Side-chain swaps in an antibody Fv against an HPr domain-containing protein

The target is an HPr domain-containing protein from Eubacteriales.

Target sequence: MISVKIRIDSVDKVKKFSSIITKENLNCELVEGVYILDAKSIMGIFSLDLTKPIQLNIHSDDKEILNKLQDFIVNE

Starting Fv, numbered sequentially along each chain: VH: QITLKESGPTLVKPTQTLTLTCSFSGFSRSKTRVMIGWIRQPPGKALEWLALIGRFGATLHTTSLKTRLTISKDTSKNQVVLTMTNMDPVDTATYYCARWLLDYETNVDYFDIWGQGTTVTVSS VL: ELVLTQPPSVSAAPGQKVTISCSGSSSKFDKLTISWYQQLPGTAPKLLIYDNSKRPSGIPDRFSGSKSGTSATLGITGLQTGDEADYYCGTLDESDIEIVFGGGTELTVL

Computed backbone of the complex, before any changes:
Amino acid sequence: MISVKIRIDSVDKVKKFSSIITKENLNCELVEGVYILDAKSIMGIFSLDLTKPIQLNIHSDDKEILNKLQDFIVNE
Amino acid sequence: QITLKESGPTLVKPTQTLTLTCSFSGFSRSKTRVMIGWIRQPPGKALEWLALIGRFGATLHTTSLKTRLTISKDTSKNQVVLTMTNMDPVDTATYYCARWLLDYETNVDYFDIWGQGTTVTVSS
Amino acid sequence: ELVLTQPPSVSAAPGQKVTISCSGSSSKFDKLTISWYQQLPGTAPKLLIYDNSKRPSGIPDRFSGSKSGTSATLGITGLQTGDEADYYCGTLDESDIEIVFGGGTELTVL
């Protein structure tokens, strides 16, 4: 499992992120405090606090996936 | 009991800004993910979605009207406010607020509870 | 750019069955989940069907929904005069992040 922090603080960023997650058929989840959701749920994403970095858990060992998500990854 | 109620002016003049308030009560945020949305319906015409706001303030707007729409929440009250600038007679409609529910078990979403609506006429 | 198309009107006699169609302009219609809303004259819309075919509590089983291919269908059996209303299908277009309604169907019970 790979865990990173991402920032998706605009509609366009959410669209691009969601497109990658769906195209790659990734098994991943977004975590904010007590809230956990399947990253494929686009309206679920908008229910989170998008002004802050959000933890993304990716259930994969393939680190190449991080290259496809690099535009969203931030430091804590 | 879940309730949503729209309030605001029933008559505005062309070019004025419309401000509508949705007051809601009776639901638990710990149980479901919810957003509050606005939908309008011109007389004799179809429903048209306008905007949606999440509990932490993330907002969505229909693309065709996004430059005229602002949706916000009042952090001190259970209220959501819609502002629509530069009103025109074609904007005459009944305006509804409604709850957008993300169902935890099915992971699908829809408008489950609607307010009664408020009719806004745009006329000189 | 998703458009949901419904017939403008349908009619049938009391006790009969009607169906109301909702078709999409997009090849991704198969991936959509369709909800149906009833709007009685002079009232707000009310949820009838969600997740293509599920009924919320309090909706009688003579209302049904189905979806296949590029079309969704609302079925109403045992028609009553109180069923005269406008019916709207609705969905979330995830690619454009737009909530979309069909044009509505006026049901007349003759």

Every effect comes from comparing predicted complexes, so structures and outcomes alike are computed, not measured.

What does heavy-chain F56L/L60N do to the starting design? The modelled interface deteriorates sharply. In CDR-H2, Phe56 originally rests against target Leu48 and Asp49, and Leu60 against target Met43 and Phe46. The variant cannot be placed reliably, so lost hydrophobic cover is only a plausible explanation.

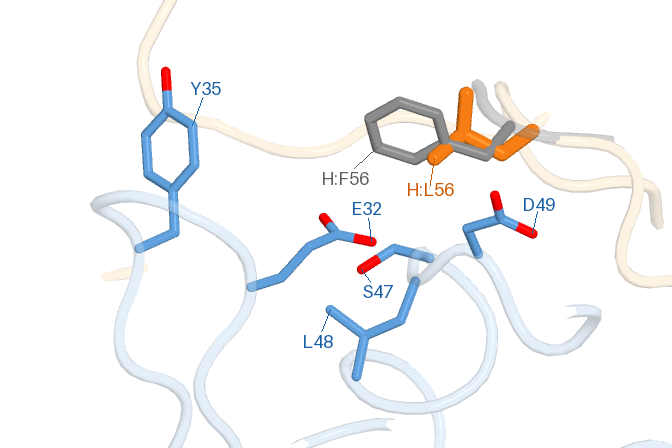
Heavy-chain F56L near target Leu48 and Asp49, with the old side chain gray, the new one orange and target residues blue. The close-ups each come from a single predicted structure, whose polar contacts are dashed; only those that persist from model to model count as bonds in the text.

How do the larger side chains of heavy-chain A58I/L60Y fare? Again the modelled interface deteriorates greatly, leaving no dependable pose. Both original residues touch target Phe46, so crowding around that ring is a possible cause.

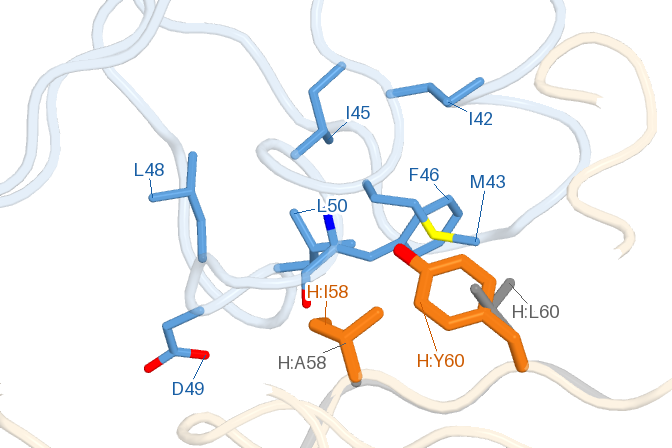
Heavy-chain A58I/L60Y laid onto the earlier pose, near target Met43 and Phe46.

What follows from heavy-chain F56Y with light-chain S95I? The modelled interface is essentially unchanged, and the starting design remains the parent sequence. Tyrosine keeps the ring's contacts with target Leu48 and Asp49, while light-chain position 95 only grazes target Lys15 with either residue.

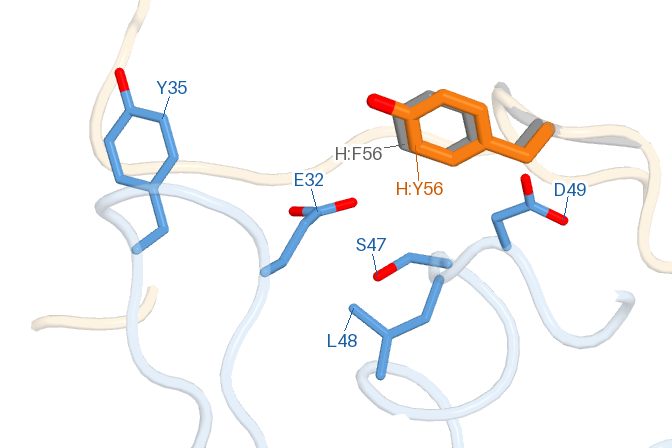
Heavy-chain F56Y beside target Leu48 and Asp49.

Does heavy-chain G54M with light-chain L92Q make a difference? On balance, the modelled interface holds level. The methionine reaches target Phe46 and Ser47, and the glutamine stays against target Met43. The pose shifts: heavy-chain Tyr104 gains a hydrogen bond to target Ser47, while heavy-chain Met35 and Leu52 lose their packing. These changes may cancel.

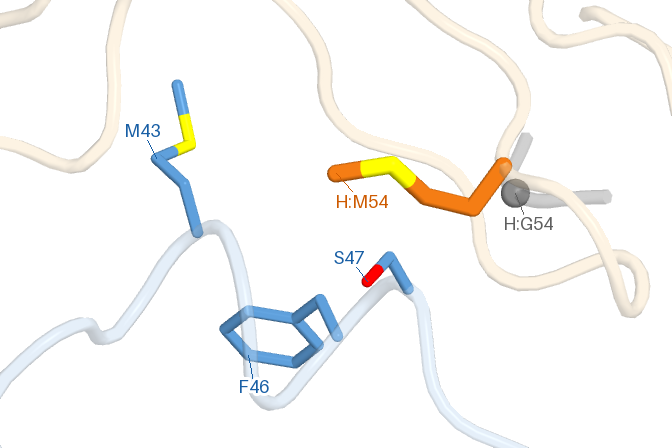
Heavy-chain G54M with target Met43, Phe46 and Ser47.

What if heavy-chain R55I/D109V replaces two charges with hydrophobic groups? The modelled interface deteriorates severely, and the pose becomes uncertain. Heavy-chain Arg55 and Asp109 only brush target Ser47 and Met43, respectively, so their contacts do not explain the loss.

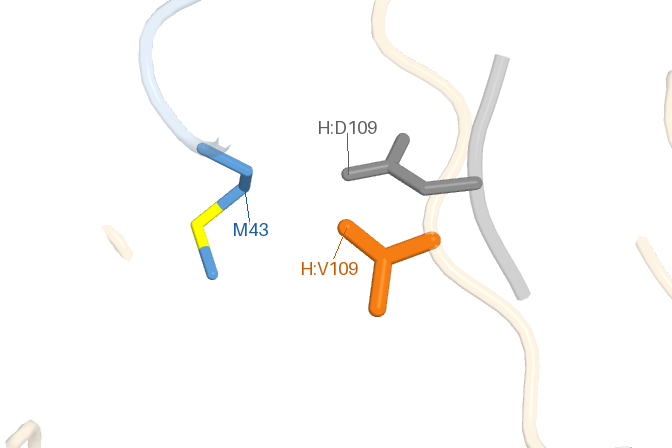
Heavy-chain D109V near target Met43.

How does the aromatic pair R33Y/L60F work in the heavy chain? The modelled interface deteriorates. Tyr33 adds contact with target Leu48 but lacks arginine's hydrogen bond to the backbone of target Ile36. Phe60 keeps leucine's partners, yet heavy-chain Leu52 and Trp100 come away from target Met43, and light-chain Ile97 trades target Lys15 for Met43. Either swap could be responsible.

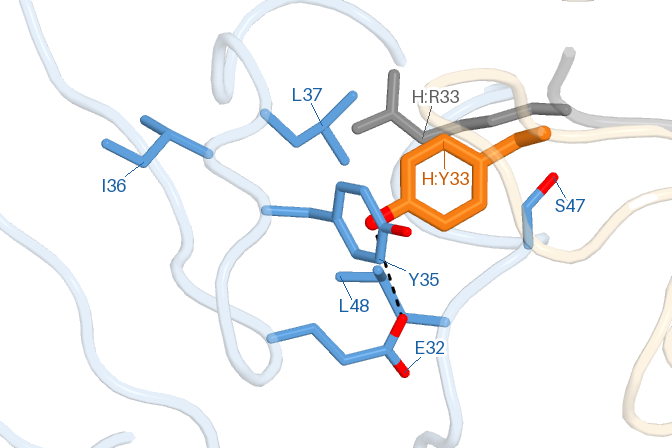
Heavy-chain R33Y among target Ile36, Leu37, Ser47 and Leu48.

What comes of the small polar residues in heavy-chain R55T/F56S? The modelled interface deteriorates, although both positions keep their target neighbours. Serine probably covers target Leu48 and Asp49 less fully than a ring does, but removing heavy-chain Arg55 may also matter.

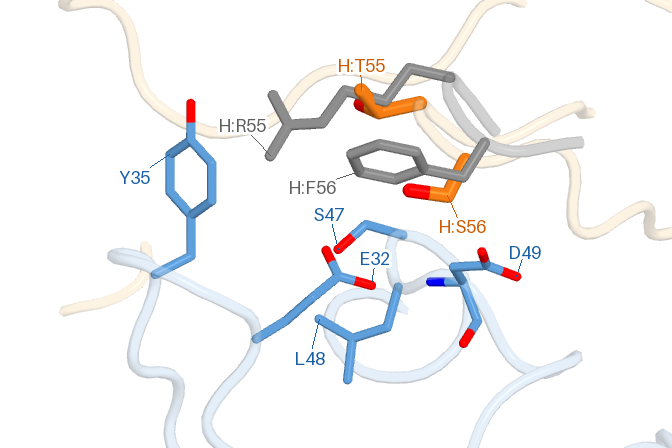
Heavy-chain R55T/F56S beside target Ser47, Leu48 and Asp49.

What does light-chain S95P/I97L do in CDR-L3? With this pair, the modelled interface deteriorates. Leucine still meets target Lys15, Ile42 and Phe46, but heavy-chain Met35 loses target Phe46 and light-chain Ile99 loses target Met43. Different branching or proline's constrained backbone could disturb the surrounding fit.

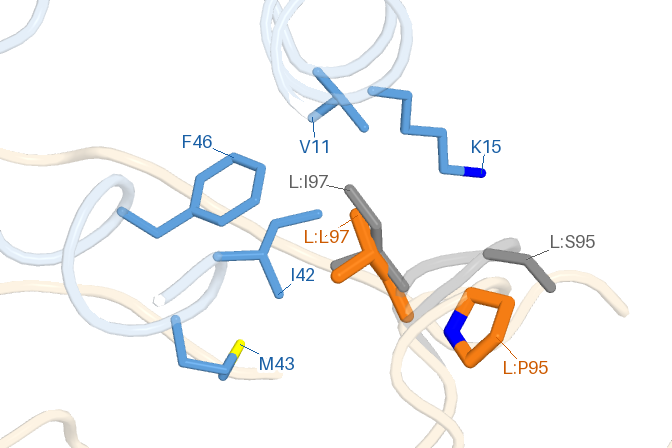
Light-chain S95P/I97L with target Lys15, Ile42 and Phe46.

And light-chain D96Q/I97G? Here the modelled interface deteriorates markedly. Gln96 makes a backbone hydrogen bond to target Lys15, but Gly97 merely skims target Ile42 and Met43. The missing isoleucine packing probably outweighs the new bond.

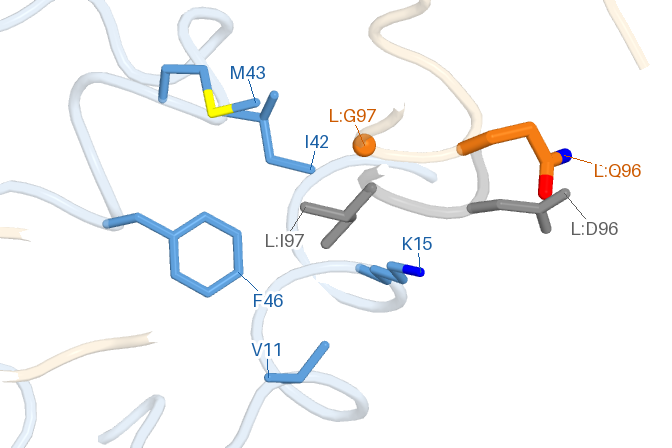
Light-chain D96Q/I97G near target Lys15, Ile42, Met43 and Phe46.

What happens when heavy-chain T59W accompanies light-chain I97R? The modelled interface deteriorates steeply, with no trustworthy placement. A charge may suit target Ile42 and Phe46 poorly, though the bulky tryptophan, replacing a threonine that just reaches target Val11, could contribute.

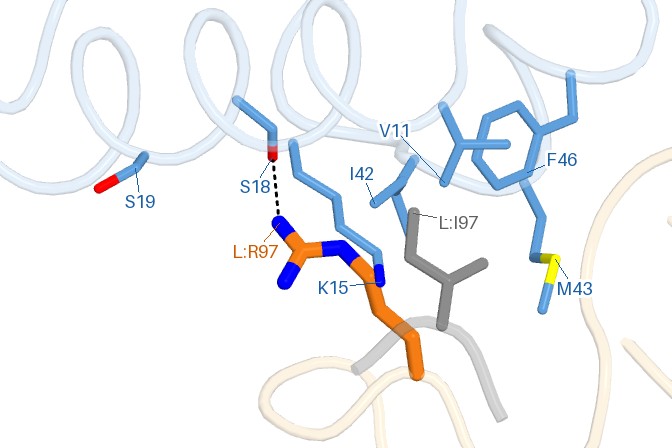
Light-chain I97R near target Lys15, Ile42 and Phe46.

How does light-chain S95G/I97Y compare with the parent sequence? The modelled interface deteriorates by a wide margin. Tyr97 retains target Lys15 and Ile42 but misses Phe46, and Gly95 makes no lasting contact. These rounds suggest that isoleucine fits light-chain position 97 well, although none changes it alone.

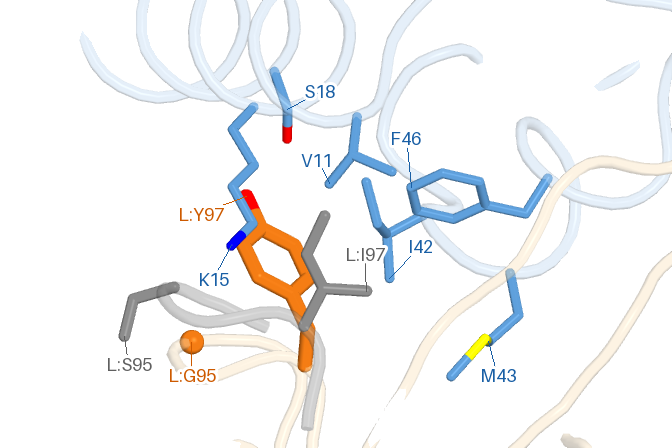
Light-chain S95G/I97Y with target Lys15, Ile42 and Phe46.

What is the effect of heavy-chain T32I/M35F in CDR-H1? The modelled interface improves, and this becomes the parent sequence. Where methionine packs only against target Phe46, the ring spans Met43, Phe46 and Ser47. Heavy-chain Lys31 also gains target Tyr35, while heavy-chain Leu52 and Trp100 and light-chain Ile99 give up packing against target Met43. Heavy-chain Ile32 has no stable target partner, making the ring the likelier contributor, though it is not tested separately.

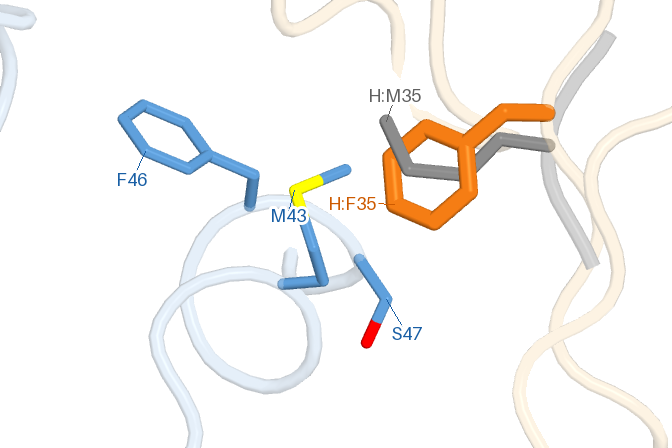
Heavy-chain M35F against target Met43, Phe46 and Ser47.

From this parent sequence, where does heavy-chain R33G/F56Y lead? The modelled interface stays much the same. Glycine forfeits the salt bridge that Arg33 now makes with target Glu32, while Tyr56 preserves the ring contacts and heavy-chain Tyr104 picks up target Ser47. The bridge appears dispensable or compensated here.

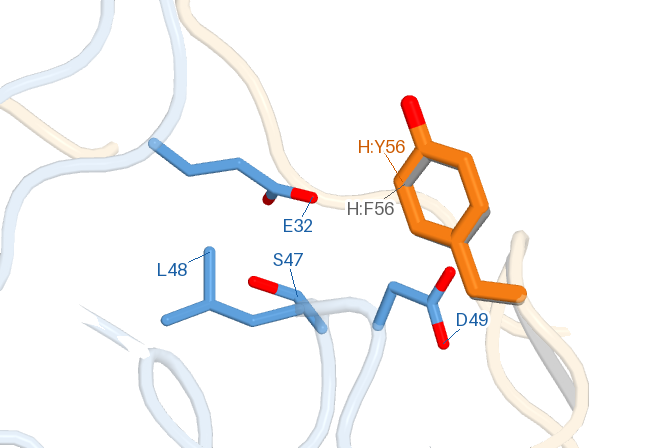
Heavy-chain F56Y with target Glu32, Ser47, Leu48 and Asp49.

Does heavy-chain K31L with light-chain D96R shift the balance? The modelled interface shows no real change. Leucine drops lysine's hydrogen bond and packing with target Tyr35, and light-chain position 96 remains at the fringe of target Lys15 despite its reversed charge. Both sites seem peripheral.

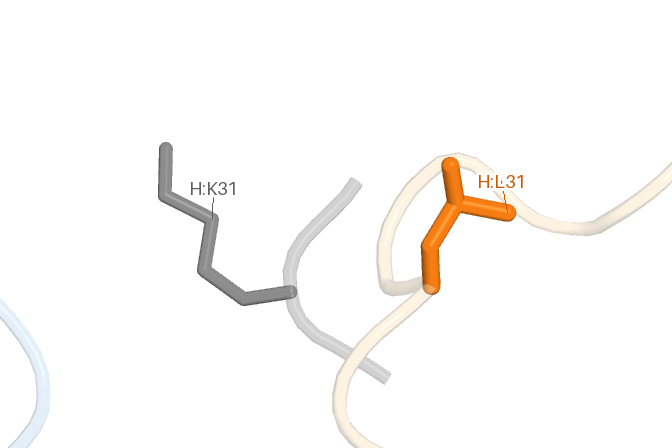
Heavy-chain K31L, with the old binder laid onto the new pose and no target residue near enough to draw.

What about heavy-chain L60I/Y104D? The modelled interface is about as before, so the parent sequence stays. Isoleucine, similar to leucine in size and chemistry, maintains contact with target Met43 and Phe46. Aspartate loses tyrosine's contact with target Leu37, with no evident net cost.

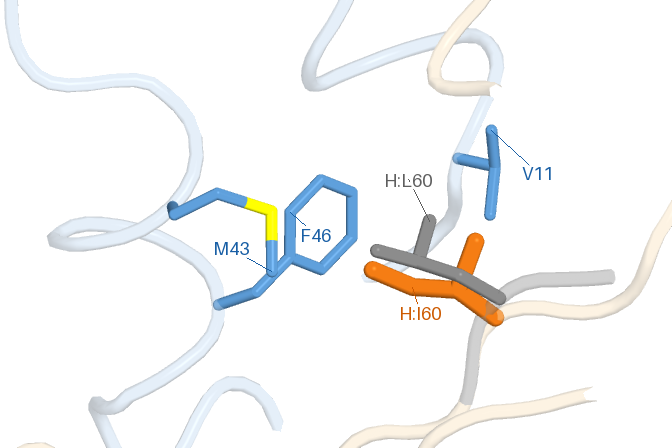
Heavy-chain L60I beside target Val11, Met43 and Phe46.

What happens when heavy-chain F35M/L52Q restores the methionine and adds a glutamine? The modelled interface deteriorates. Position 35 falls back to target Phe46 alone, and position 52 hardly reaches target Met43 either way. Heavy-chain Trp100 and light-chain Ile99 regain target Met43 without making up the difference. This supports a role for the ring, though glutamine may share the blame.

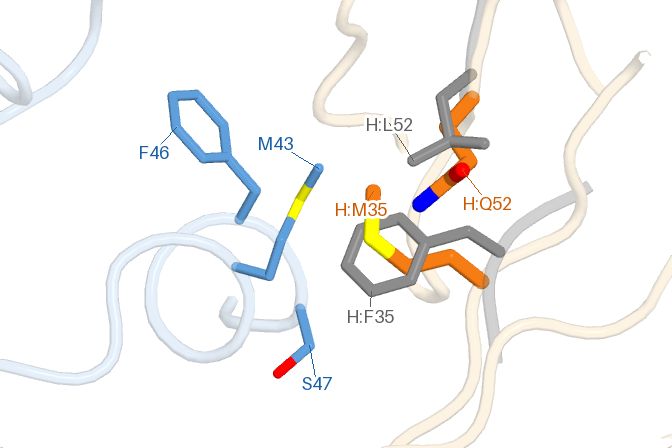
Heavy-chain F35M/L52Q with target Met43, Phe46 and Ser47.

How does heavy-chain L60Y fare alongside light-chain L92F? The modelled interface deteriorates drastically, and no reliable pose emerges. Both leucines lie against target Met43, where larger rings may lack room. Both rounds containing heavy-chain L60Y go badly, each with a different companion swap.

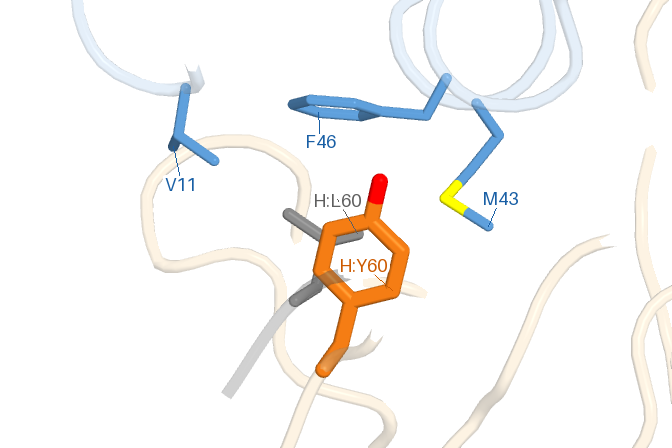
Heavy-chain L60Y near target Val11, Met43 and Phe46.

What does heavy-chain F56Y/N107Y bring? The modelled interface improves, and both swaps are kept. In CDR-H3, Asn107 only brushes target Asp38 and Ser41, whereas Tyr107 packs against these and Leu37 and hydrogen-bonds to the Asp38 backbone. Heavy-chain Arg33 gains a hydrogen bond to target Ser47, while heavy-chain Lys31 leaves target Tyr35. Because F56Y keeps its contacts and appears in two neutral rounds, N107Y is the likelier source of the gain, though it is never isolated.

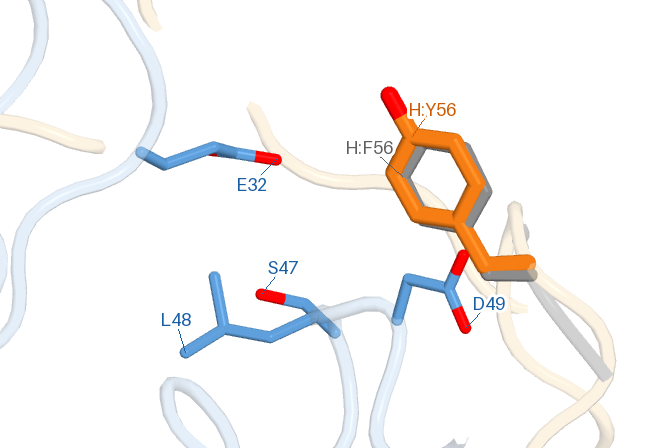
Heavy-chain F56Y beside target Ser47, Leu48 and Asp49.

The best design overall carries heavy-chain T32I/M35F/F56Y/N107Y. Its modelled interface improves greatly on the start and is predicted with confidence.

Final sequence: VH: QITLKESGPTLVKPTQTLTLTCSFSGFSRSKIRVFIGWIRQPPGKALEWLALIGRYGATLHTTSLKTRLTISKDTSKNQVVLTMTNMDPVDTATYYCARWLLDYETYVDYFDIWGQGTTVTVSS VL: ELVLTQPPSVSAAPGQKVTISCSGSSSKFDKLTISWYQQLPGTAPKLLIYDNSKRPSGIPDRFSGSKSGTSATLGITGLQTGDEADYYCGTLDESDIEIVFGGGTELTVL

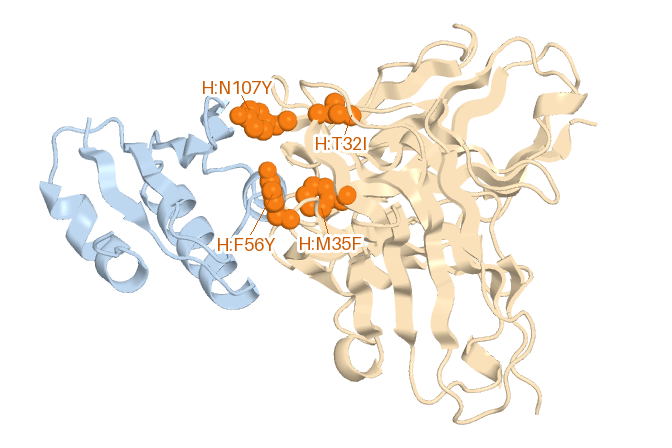
The whole final complex, with the target pale blue, the binder pale orange and side chains that differ from the start as orange spheres.

The predictions favor a binder that closely covers the target's helical patch of Ile42, Met43 and Phe46. That means phenylalanine at heavy-chain 35, leucine or isoleucine at heavy-chain 60, a small residue such as alanine at heavy-chain 58, and isoleucine at light-chain 97, with light-chain Leu92 and Glu94 completing the cover. Around this patch, they favor an aromatic ring at heavy-chain 56 against target Leu48 and Asp49, and tyrosine at heavy-chain 107 to pair packing with a hydrogen bond to the target's Asp38 backbone. The polar contacts of heavy-chain Lys31 and Arg33 seem more negotiable.

Since every swap comes paired, the cautions are inferences. The predictions disfavor rings or asparagine at heavy-chain 60, losing the ring at heavy-chain 35 or 56, and replacing light-chain Ile97 with any of the residues tried. Variants lacking heavy-chain Arg55 or Asp109 also fare poorly, although these residues scarcely meet the target.